# Minibinder design against a Xanthomonadales DUF6916 domain-containing protein

Target sequence: MNIAIHEISADTFANLGDGTIDIARADGSRLSLRLHGVSPLGAHGPRPVPPFSAILIAPDGTQLAQGVYALEHPTLGQLELFLVPIAPKDGQPAYEIVFN

Starting binder sequence: QEELLRNLKQFLRQTFGFDDDQVERVEREFRENASEDPSSLLRSLQWVILRLVRETYGNDEATIRRLTRLLVRFFRALAQ

Computed backbone of the complex, before any changes:
Amino acid sequence: MNIAIHEISADTFANLGDGTIDIARADGSRLSLRLHGVSPLGAHGPRPVPPFSAILIAPDGTQLAQGVYALEHPTLGQLELFLVPIAPKDGQPAYEIVFN
Amino acid sequence: QEELLRNLKQFLRQTFGFDDDQVERVEREFRENASEDPSSLLRSLQWVILRLVRETYGNDEATIRRLTRLLVRFFRALAQ
Repeated sequence: MNIAIHEISADTFANLGDGTIDIARADGSRLSLRLHGVSPLGAHGPRPVPPFSAILIAPDGTQLAQGVYALEHPTLGQLELFLVPIAPKDGQPAYEIVFN
Repeated sequence: QEELLRNLKQFLRQTFGFDDDQVERVEREFRENASEDPSSLLRSLQWVILRLVRETYGNDEATIRRLTRLLVRFFRALAQ
């Protein structure tokens, strides 16, 4: 079962069991991203859950452009999420997912 | 054009929390102005999106500023 975007919250990311989520690429390869952290962004927004951001760490050498990616996790199923490259975290490529 | 629209719609739903009606209004603006030059298209999109932000958040200036920065970031990436 695929989780709906309006149901996604900070807890969705905090509850990634091993703290990882994969990007399934068109060539059949997978890129494993690790949760670096989840941060609140404010008290309220138009969604029923509080706004937040999640930062994902990618393997060295990863270069993803801003865009929509198909992420997969055994518990969450398949998600399409908009990712933005940000400054590296601890020397590793980092990407931000923002929900307001 | 189709990739841009797909990315824009997901960005609006995910990052701005727009509902289906709000996303549809932006998609309609995109399609109605798709034959314009790129600068005019982007300007029309920014205008309608920022209007929707004001309608949604009203007096929450901190949130409006945050969303405006994220919108600028989104469109700057298109220039690359």

All structures and outcomes described here are computed predictions, not experimental measurements.

## Binder helix 4 and target Q66, E96 and N100

The predicted effect of R66L/R73Q is to weaken binding relative to the starting design, which remains the parent (the best design so far, on which each candidate is built). In the parent, binder R66 lies against target L41 and hydrogen-bonds to its backbone and to N100. Binder R73 rests on target V84 and forms a salt bridge with E96. Leucine only grazes the partners of R66, while glutamine gives up those of R73 and makes a backbone hydrogen bond to target Q66.

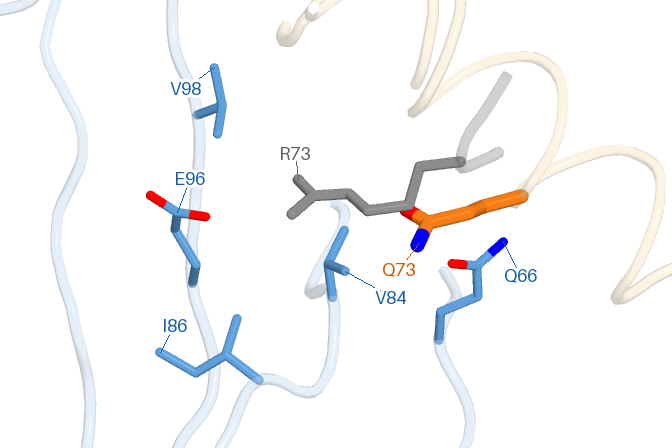
R73Q near target Q66, V84 and E96, with the old side chain in gray, the new one in orange and target residues in blue. These views use one predicted model apiece and draw its polar contacts as dashes; a bond that most other predictions lack is treated as absent in the text.

With R66Q alone, modelled binding strength is lower than for the parent. Glutamine loses target L41 and hardly reaches N100, and the salt bridge from binder R73 to target E96 also disappears. Polarity alone seems insufficient here, which suggests a need for arginine's length or charge.

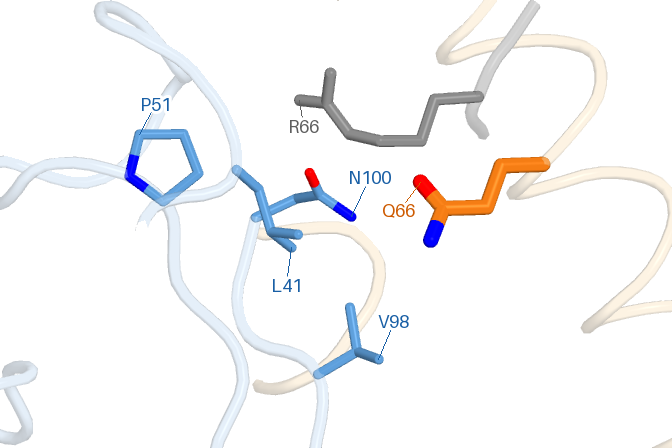
R66Q beside target L41, P51, V98 and N100.

The R73V candidate's predicted affinity for the target decreases. No reliable bound structure emerges, so its contacts are unknown. A short, uncharged valine cannot reproduce the salt bridge to target E96, however, and its branched shape is less suited to a helix.

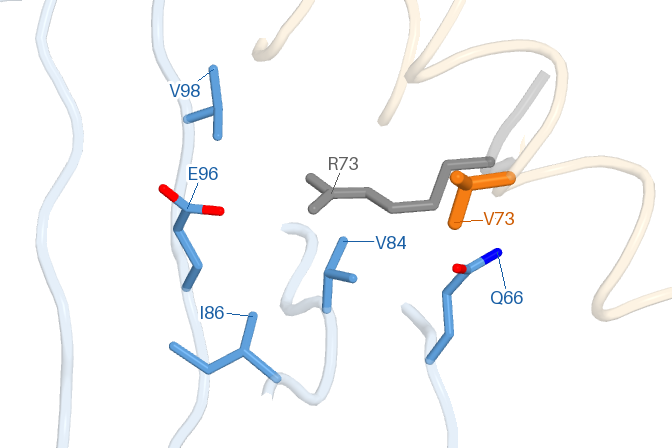
R73V with target Q66, V84 and E96.

A77N is expected to improve binding, and this candidate becomes the parent. Alanine simply rests against target Q66, whereas asparagine keeps that contact and adds a hydrogen bond. Both asparagine and glutamine carry amides that can donate and accept hydrogen bonds, a match that probably explains the gain. Binder L70 also settles onto target V98.

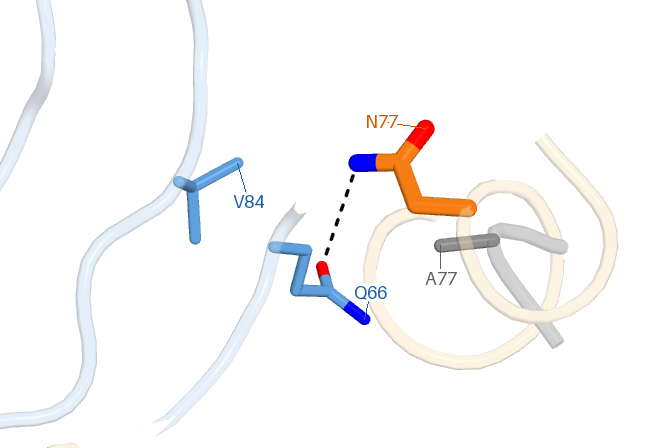
A77N next to target Q66 and V84.

What L67H/L78A does to predicted binding is strengthen it greatly, and both replacements are carried forward. Binder L67 leans on target N100, a polar residue to which histidine can now hydrogen-bond. Binder position 78 only brushes target Q66, as either leucine or alanine. Among other shifts, binder L70 gains contact with target N100, and the backbone of binder Q14 bonds to target R47. The histidine offers the more visible explanation, but neither replacement is tested alone.

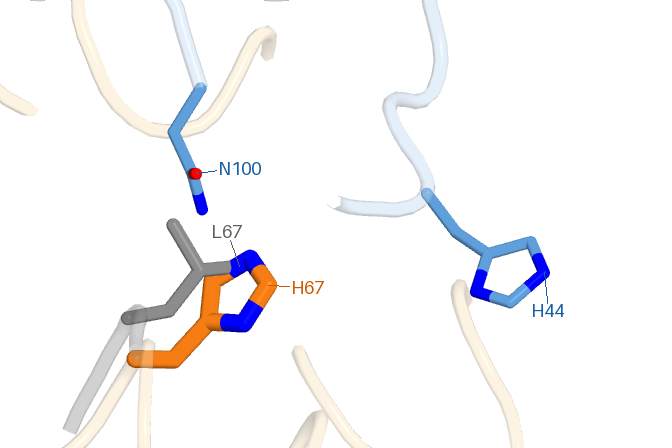
L67H with target H44 and N100.

## The target's strands and R47 loop

Computed binding strength for F11V/G17R/F74I is lower than for the parent, which is retained. Binder F11 and F74 both lie against target F82. Their smaller replacements still touch it, though I74 no longer packs against target Q66. In the binder's loop, R17 gains contact with target F99 and a hydrogen bond to its backbone. The loss of aromatic surface around target F82 may outweigh that gain, but the three effects cannot be separated.

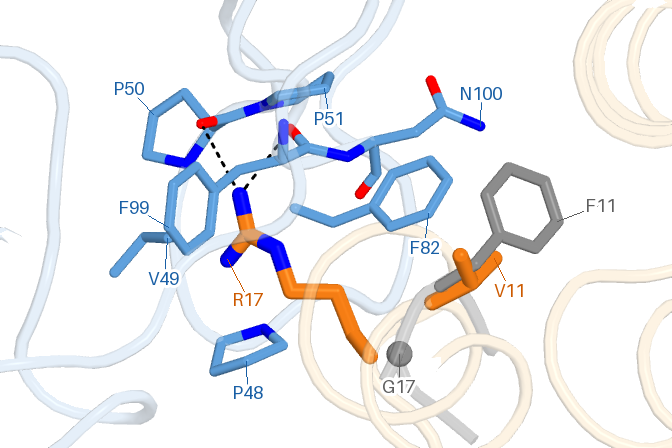
G17R and F11V among target residues including F82, F99 and N100.

The Q14M/G17D candidate's modelled affinity drops sharply, and it is set aside. Binder Q14 nestles among target I5, L81, F82 and F99 while hydrogen-bonding to the backbone of F82 and V98. Methionine has no amide for those bonds and lies instead against target V68, E80 and L81. Binder Q10 and T15 also lose hydrogen bonds to the target backbone. A new salt bridge from binder D17 to target R47 does not rescue the pair, and the missing glutamine is the likelier cause of the drop.

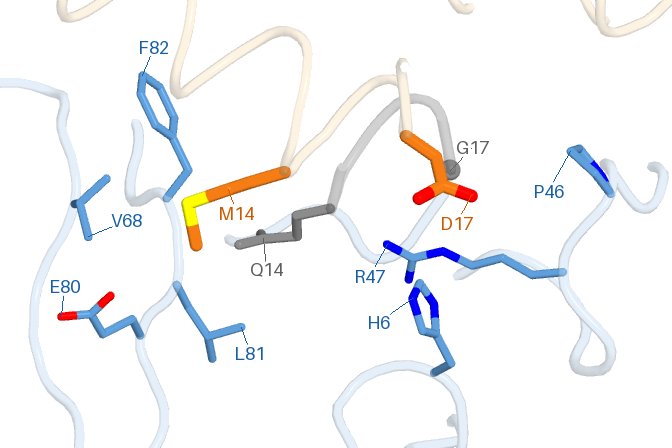
Q14M and G17D with target R47, V68, E80, L81 and F82.

T56E, in binder helix 3, is expected to leave binding about as it is, and it is not adopted. Threonine only skims target P46, while glutamate lies against P46 and R47 and forms a salt bridge with the latter. Target R47 also gains a hydrogen bond with binder Y57 but loses the one with binder Q14. These exchanges may cancel, or a charge pair on a target loop may simply be worth little.

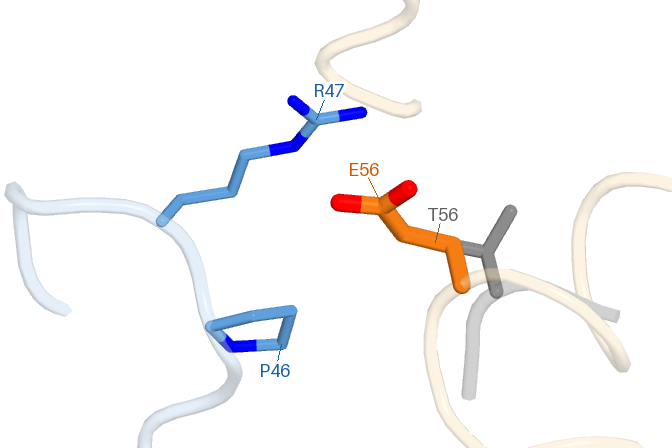
T56E beside target P46 and R47.

The computed effect of Q10F/F16L/I49T is to strengthen binding, making this candidate the new parent. Binder Q10 touches target V68 and hydrogen-bonds to the backbone of E80. Phenylalanine gives up that bond and lies against both residues, while binder R6, a helical turn away, gains contact with target V68 and a salt bridge to E80. Binder position 16 makes only glancing contact before and after, and position 49 makes no lasting contact. Better coverage of target V68 and E80 is a plausible reason, although the result belongs to all three replacements.

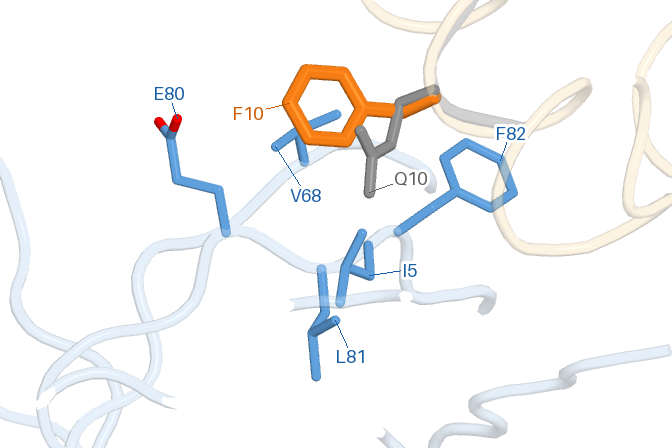
Q10F with target I5, V68, E80, L81 and F82.

## In and around binder helices 1 and 3

Predicted binding strength for R13A/L52H is roughly level with the parent, which stays. Neither binder position, 13 in helix 1 or 52 in helix 3, holds a steady contact with the target before or after. Removing a charge at one and adding polarity at the other apparently matters little to the interface.

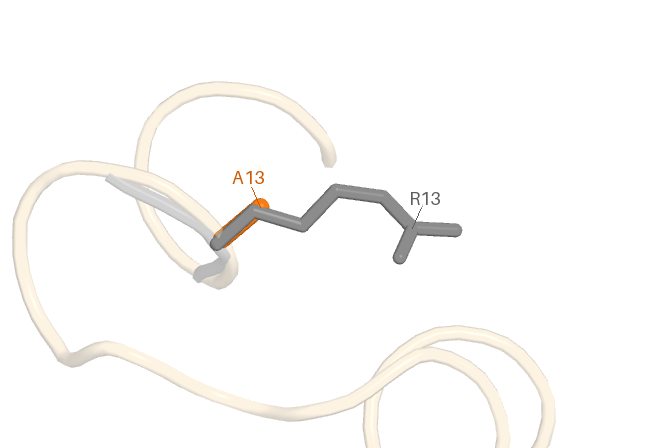
R13A, with no target residue close enough to be drawn.

The S44I candidate's computed affinity is essentially maintained, and the parent is kept. Isoleucine adds hydrophobic bulk to helix 3, but like serine it finds no lasting partner on the target.

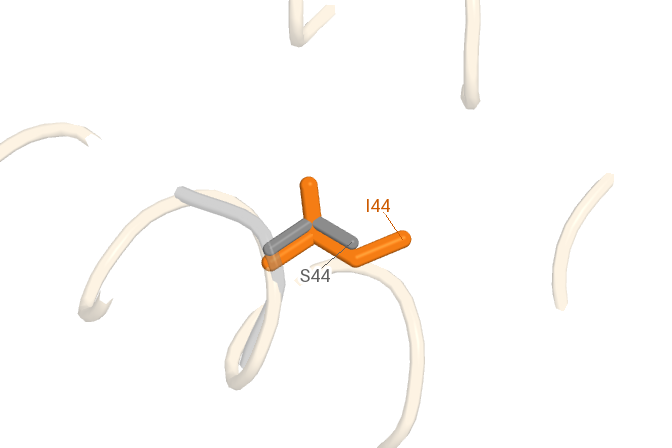
S44I on the binder, with no target residue near enough to show.

E3R/L41A is expected to make little difference to binding and is not carried forward. It reverses a charge early in helix 1 and trims a hydrophobic side chain in helix 3. Neither position engages the target consistently in either form.

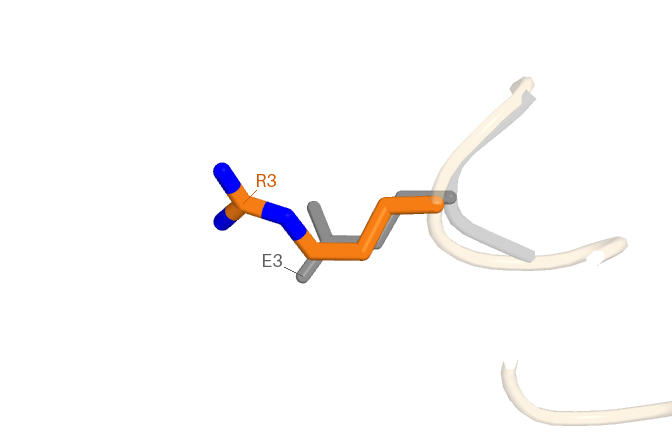
E3R, with the target's residues too distant to be drawn.

What Q14Y/F74L does to modelled binding is weaken it severely, so the parent stands. The candidate has no dependable bound structure, leaving only the parent's contacts to reason from. Tyrosine is probably too bulky for the site of binder Q14 and unable to copy its hydrogen bonds to the backbone of target F82 and V98. Leucine removes the ring that binder F74 sets against target Q66 and F82. Either change could contribute.

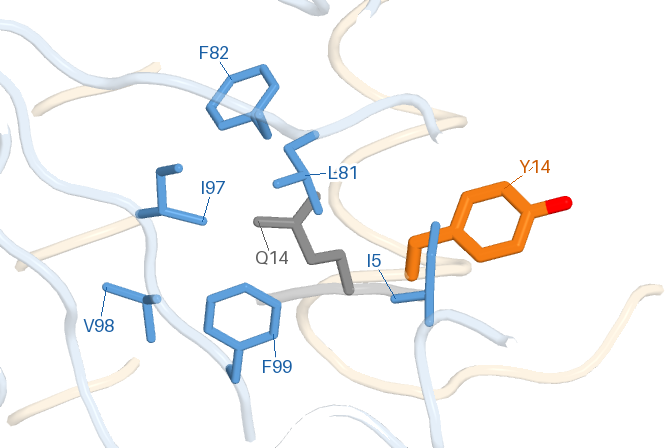
Q14Y among target I5, L81, F82, V98 and F99.

For R13A alone, predicted binding strength is about level with the parent, which again stays. Neither arginine nor alanine keeps contact with the target. Although this position adjoins binder Q14, consecutive side chains in a helix point about 100 degrees apart, so neighbours can have very different roles.

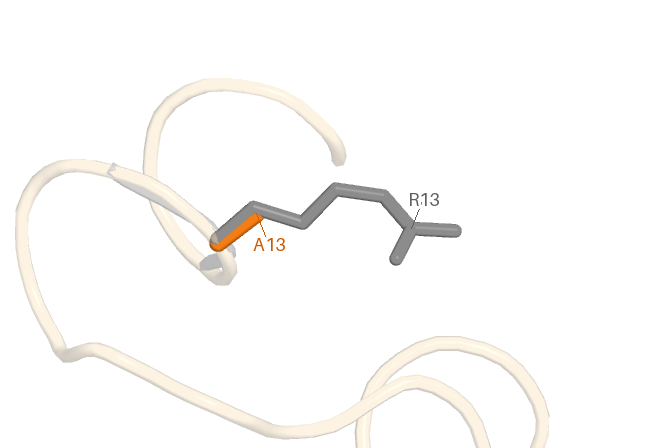
R13A as a single replacement, with no target residue within drawing range.

The T56H candidate's modelled affinity holds about steady, and the replacement is not kept. In the current parent, binder T56 has no persistent target contact, and histidine establishes none. Together with T56E, this suggests that the position has little influence on binding.

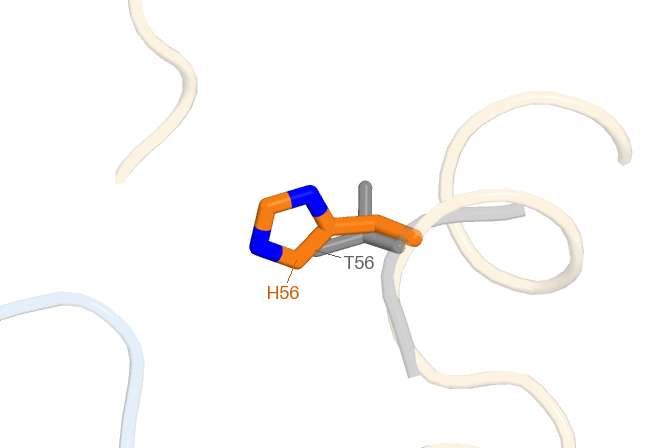
T56H, shown without target residues because none is close enough.

T15S/E32A/D37S is expected to leave binding much the same, and the parent is unchanged. Serine lacks threonine's methyl group and loses the packing of binder T15 against target V98. It keeps a backbone hydrogen bond to target N100, while the backbone-to-backbone bond with that residue passes to binder Q14, which may cushion the change. Binder positions 32 and 37 have no regular target contact before or after.

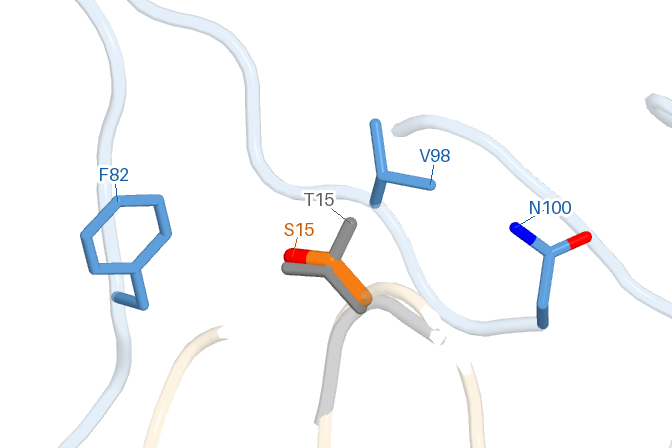
T15S next to target F82, V98 and N100.

## Binder helix 4 and its neighbouring helices

The predicted effect of R66N/F74Y/N77E is to weaken binding, and the candidate is dropped. In this parent, binder R66 lies against target L41 and P51 and hydrogen-bonds to N100 and the backbone of H44. Asparagine retains only a faint contact with target N100. Binder Y74 preserves the contacts of phenylalanine, while binder E77 still touches target Q66 but loses the hydrogen bond. The losses at positions 66 and 77 agree with the single replacements R66Q and A77N, so both may contribute.

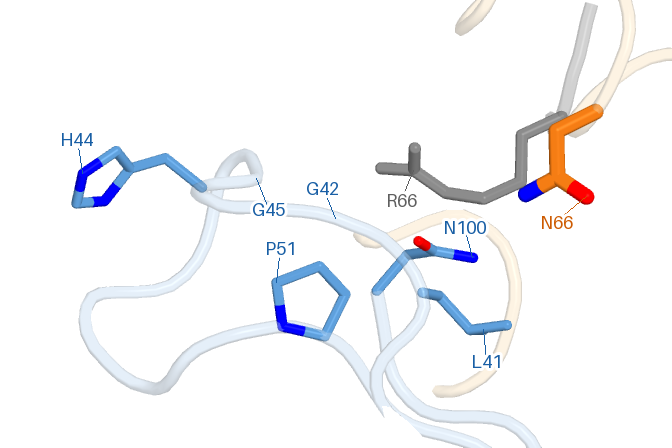
R66N with target L41, H44, P51 and N100.

Computed binding strength for Q14L/L70A/R73M is far lower than for the parent, which is retained. The binder cannot be placed on the target with confidence. Chemically, the replacements remove the amide that bonds to the backbone of target F82 and V98, the leucine that covers target V98, and the charge that pairs with target E96. Disturbing helices 1 and 4 together may explain the size of the loss, though each replacement's share is unknown.

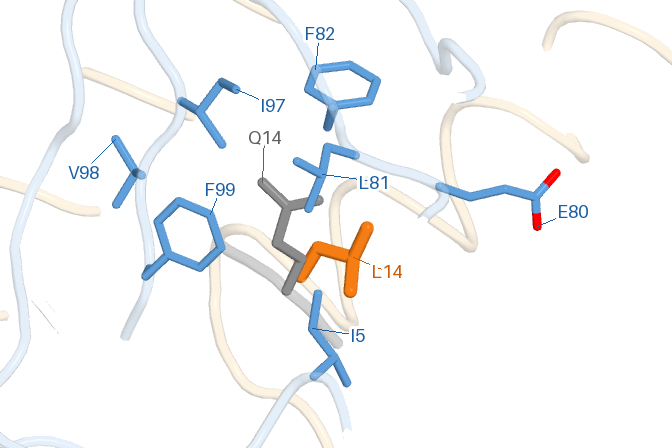
Q14L among target I5, L81, F82, V98 and F99.

The S40A/A79R candidate's predicted affinity is more or less maintained, and the parent stays. Binder position 40 in helix 3 and position 79 at the end of helix 4 form no sustained contact with the target, even with the longer reach of arginine at 79.

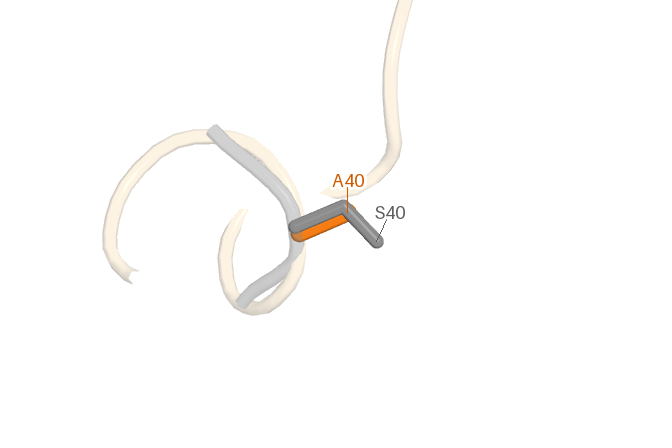
S40A, with no target residue sufficiently close to appear.

## The whole interface

The best design overall carries Q10F/F16L/I49T/L67H/A77N/L78A. It is predicted to bind far better than the starting design, and its interface is modelled with confidence.

Final binder sequence: QEELLRNLKFFLRQTLGFDDDQVERVEREFRENASEDPSSLLRSLQWVTLRLVRETYGNDEATIRRHTRLLVRFFRNAAQ

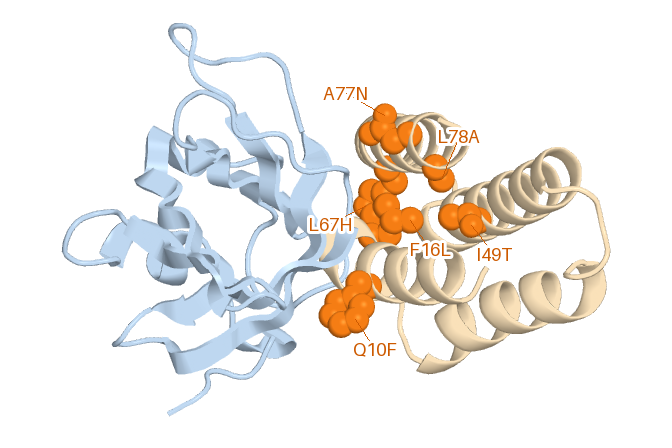
The final complex, with the target in pale blue, the binder in pale orange and side chains that differ from the start as orange spheres.

The predictions favor a binder that lays helices 1 and 4 against the target's strands, combining hydrophobic cover with well-placed polar groups. On helix 1, they favor glutamine at position 14, which fits among hydrophobic target side chains while bonding to the backbone of F82 and V98. Every candidate that replaces it fares far worse, although each also carries other changes. Around it, binder F11 covers target F82, and binder R6, N7 and F10 engage the patch formed by target V68 and E80. Binder position 15 meets target N100 through its backbone and appears to accept threonine or serine.

On helix 4, the favored side chains are arginine at 66, reaching the target's L41 loop and N100, arginine at 73, pairing with target E96, and asparagine at 77, bonding to target Q66. Each preference is supported by a single replacement. Binder L70 and an aromatic ring at 74 cover target V98 and F82, respectively. Binder H67 is favored in combination with A78, though in the final complex it rests against target N100 without the earlier hydrogen bond.

The predictions argue against exchanging binder Q14 for a hydrophobic or aromatic residue, putting shorter neutral side chains in place of R66 or R73 and, less certainly, shrinking F11 and F74. They show no clear benefit from adding a salt bridge to target R47 or from candidates that change only positions away from the interface.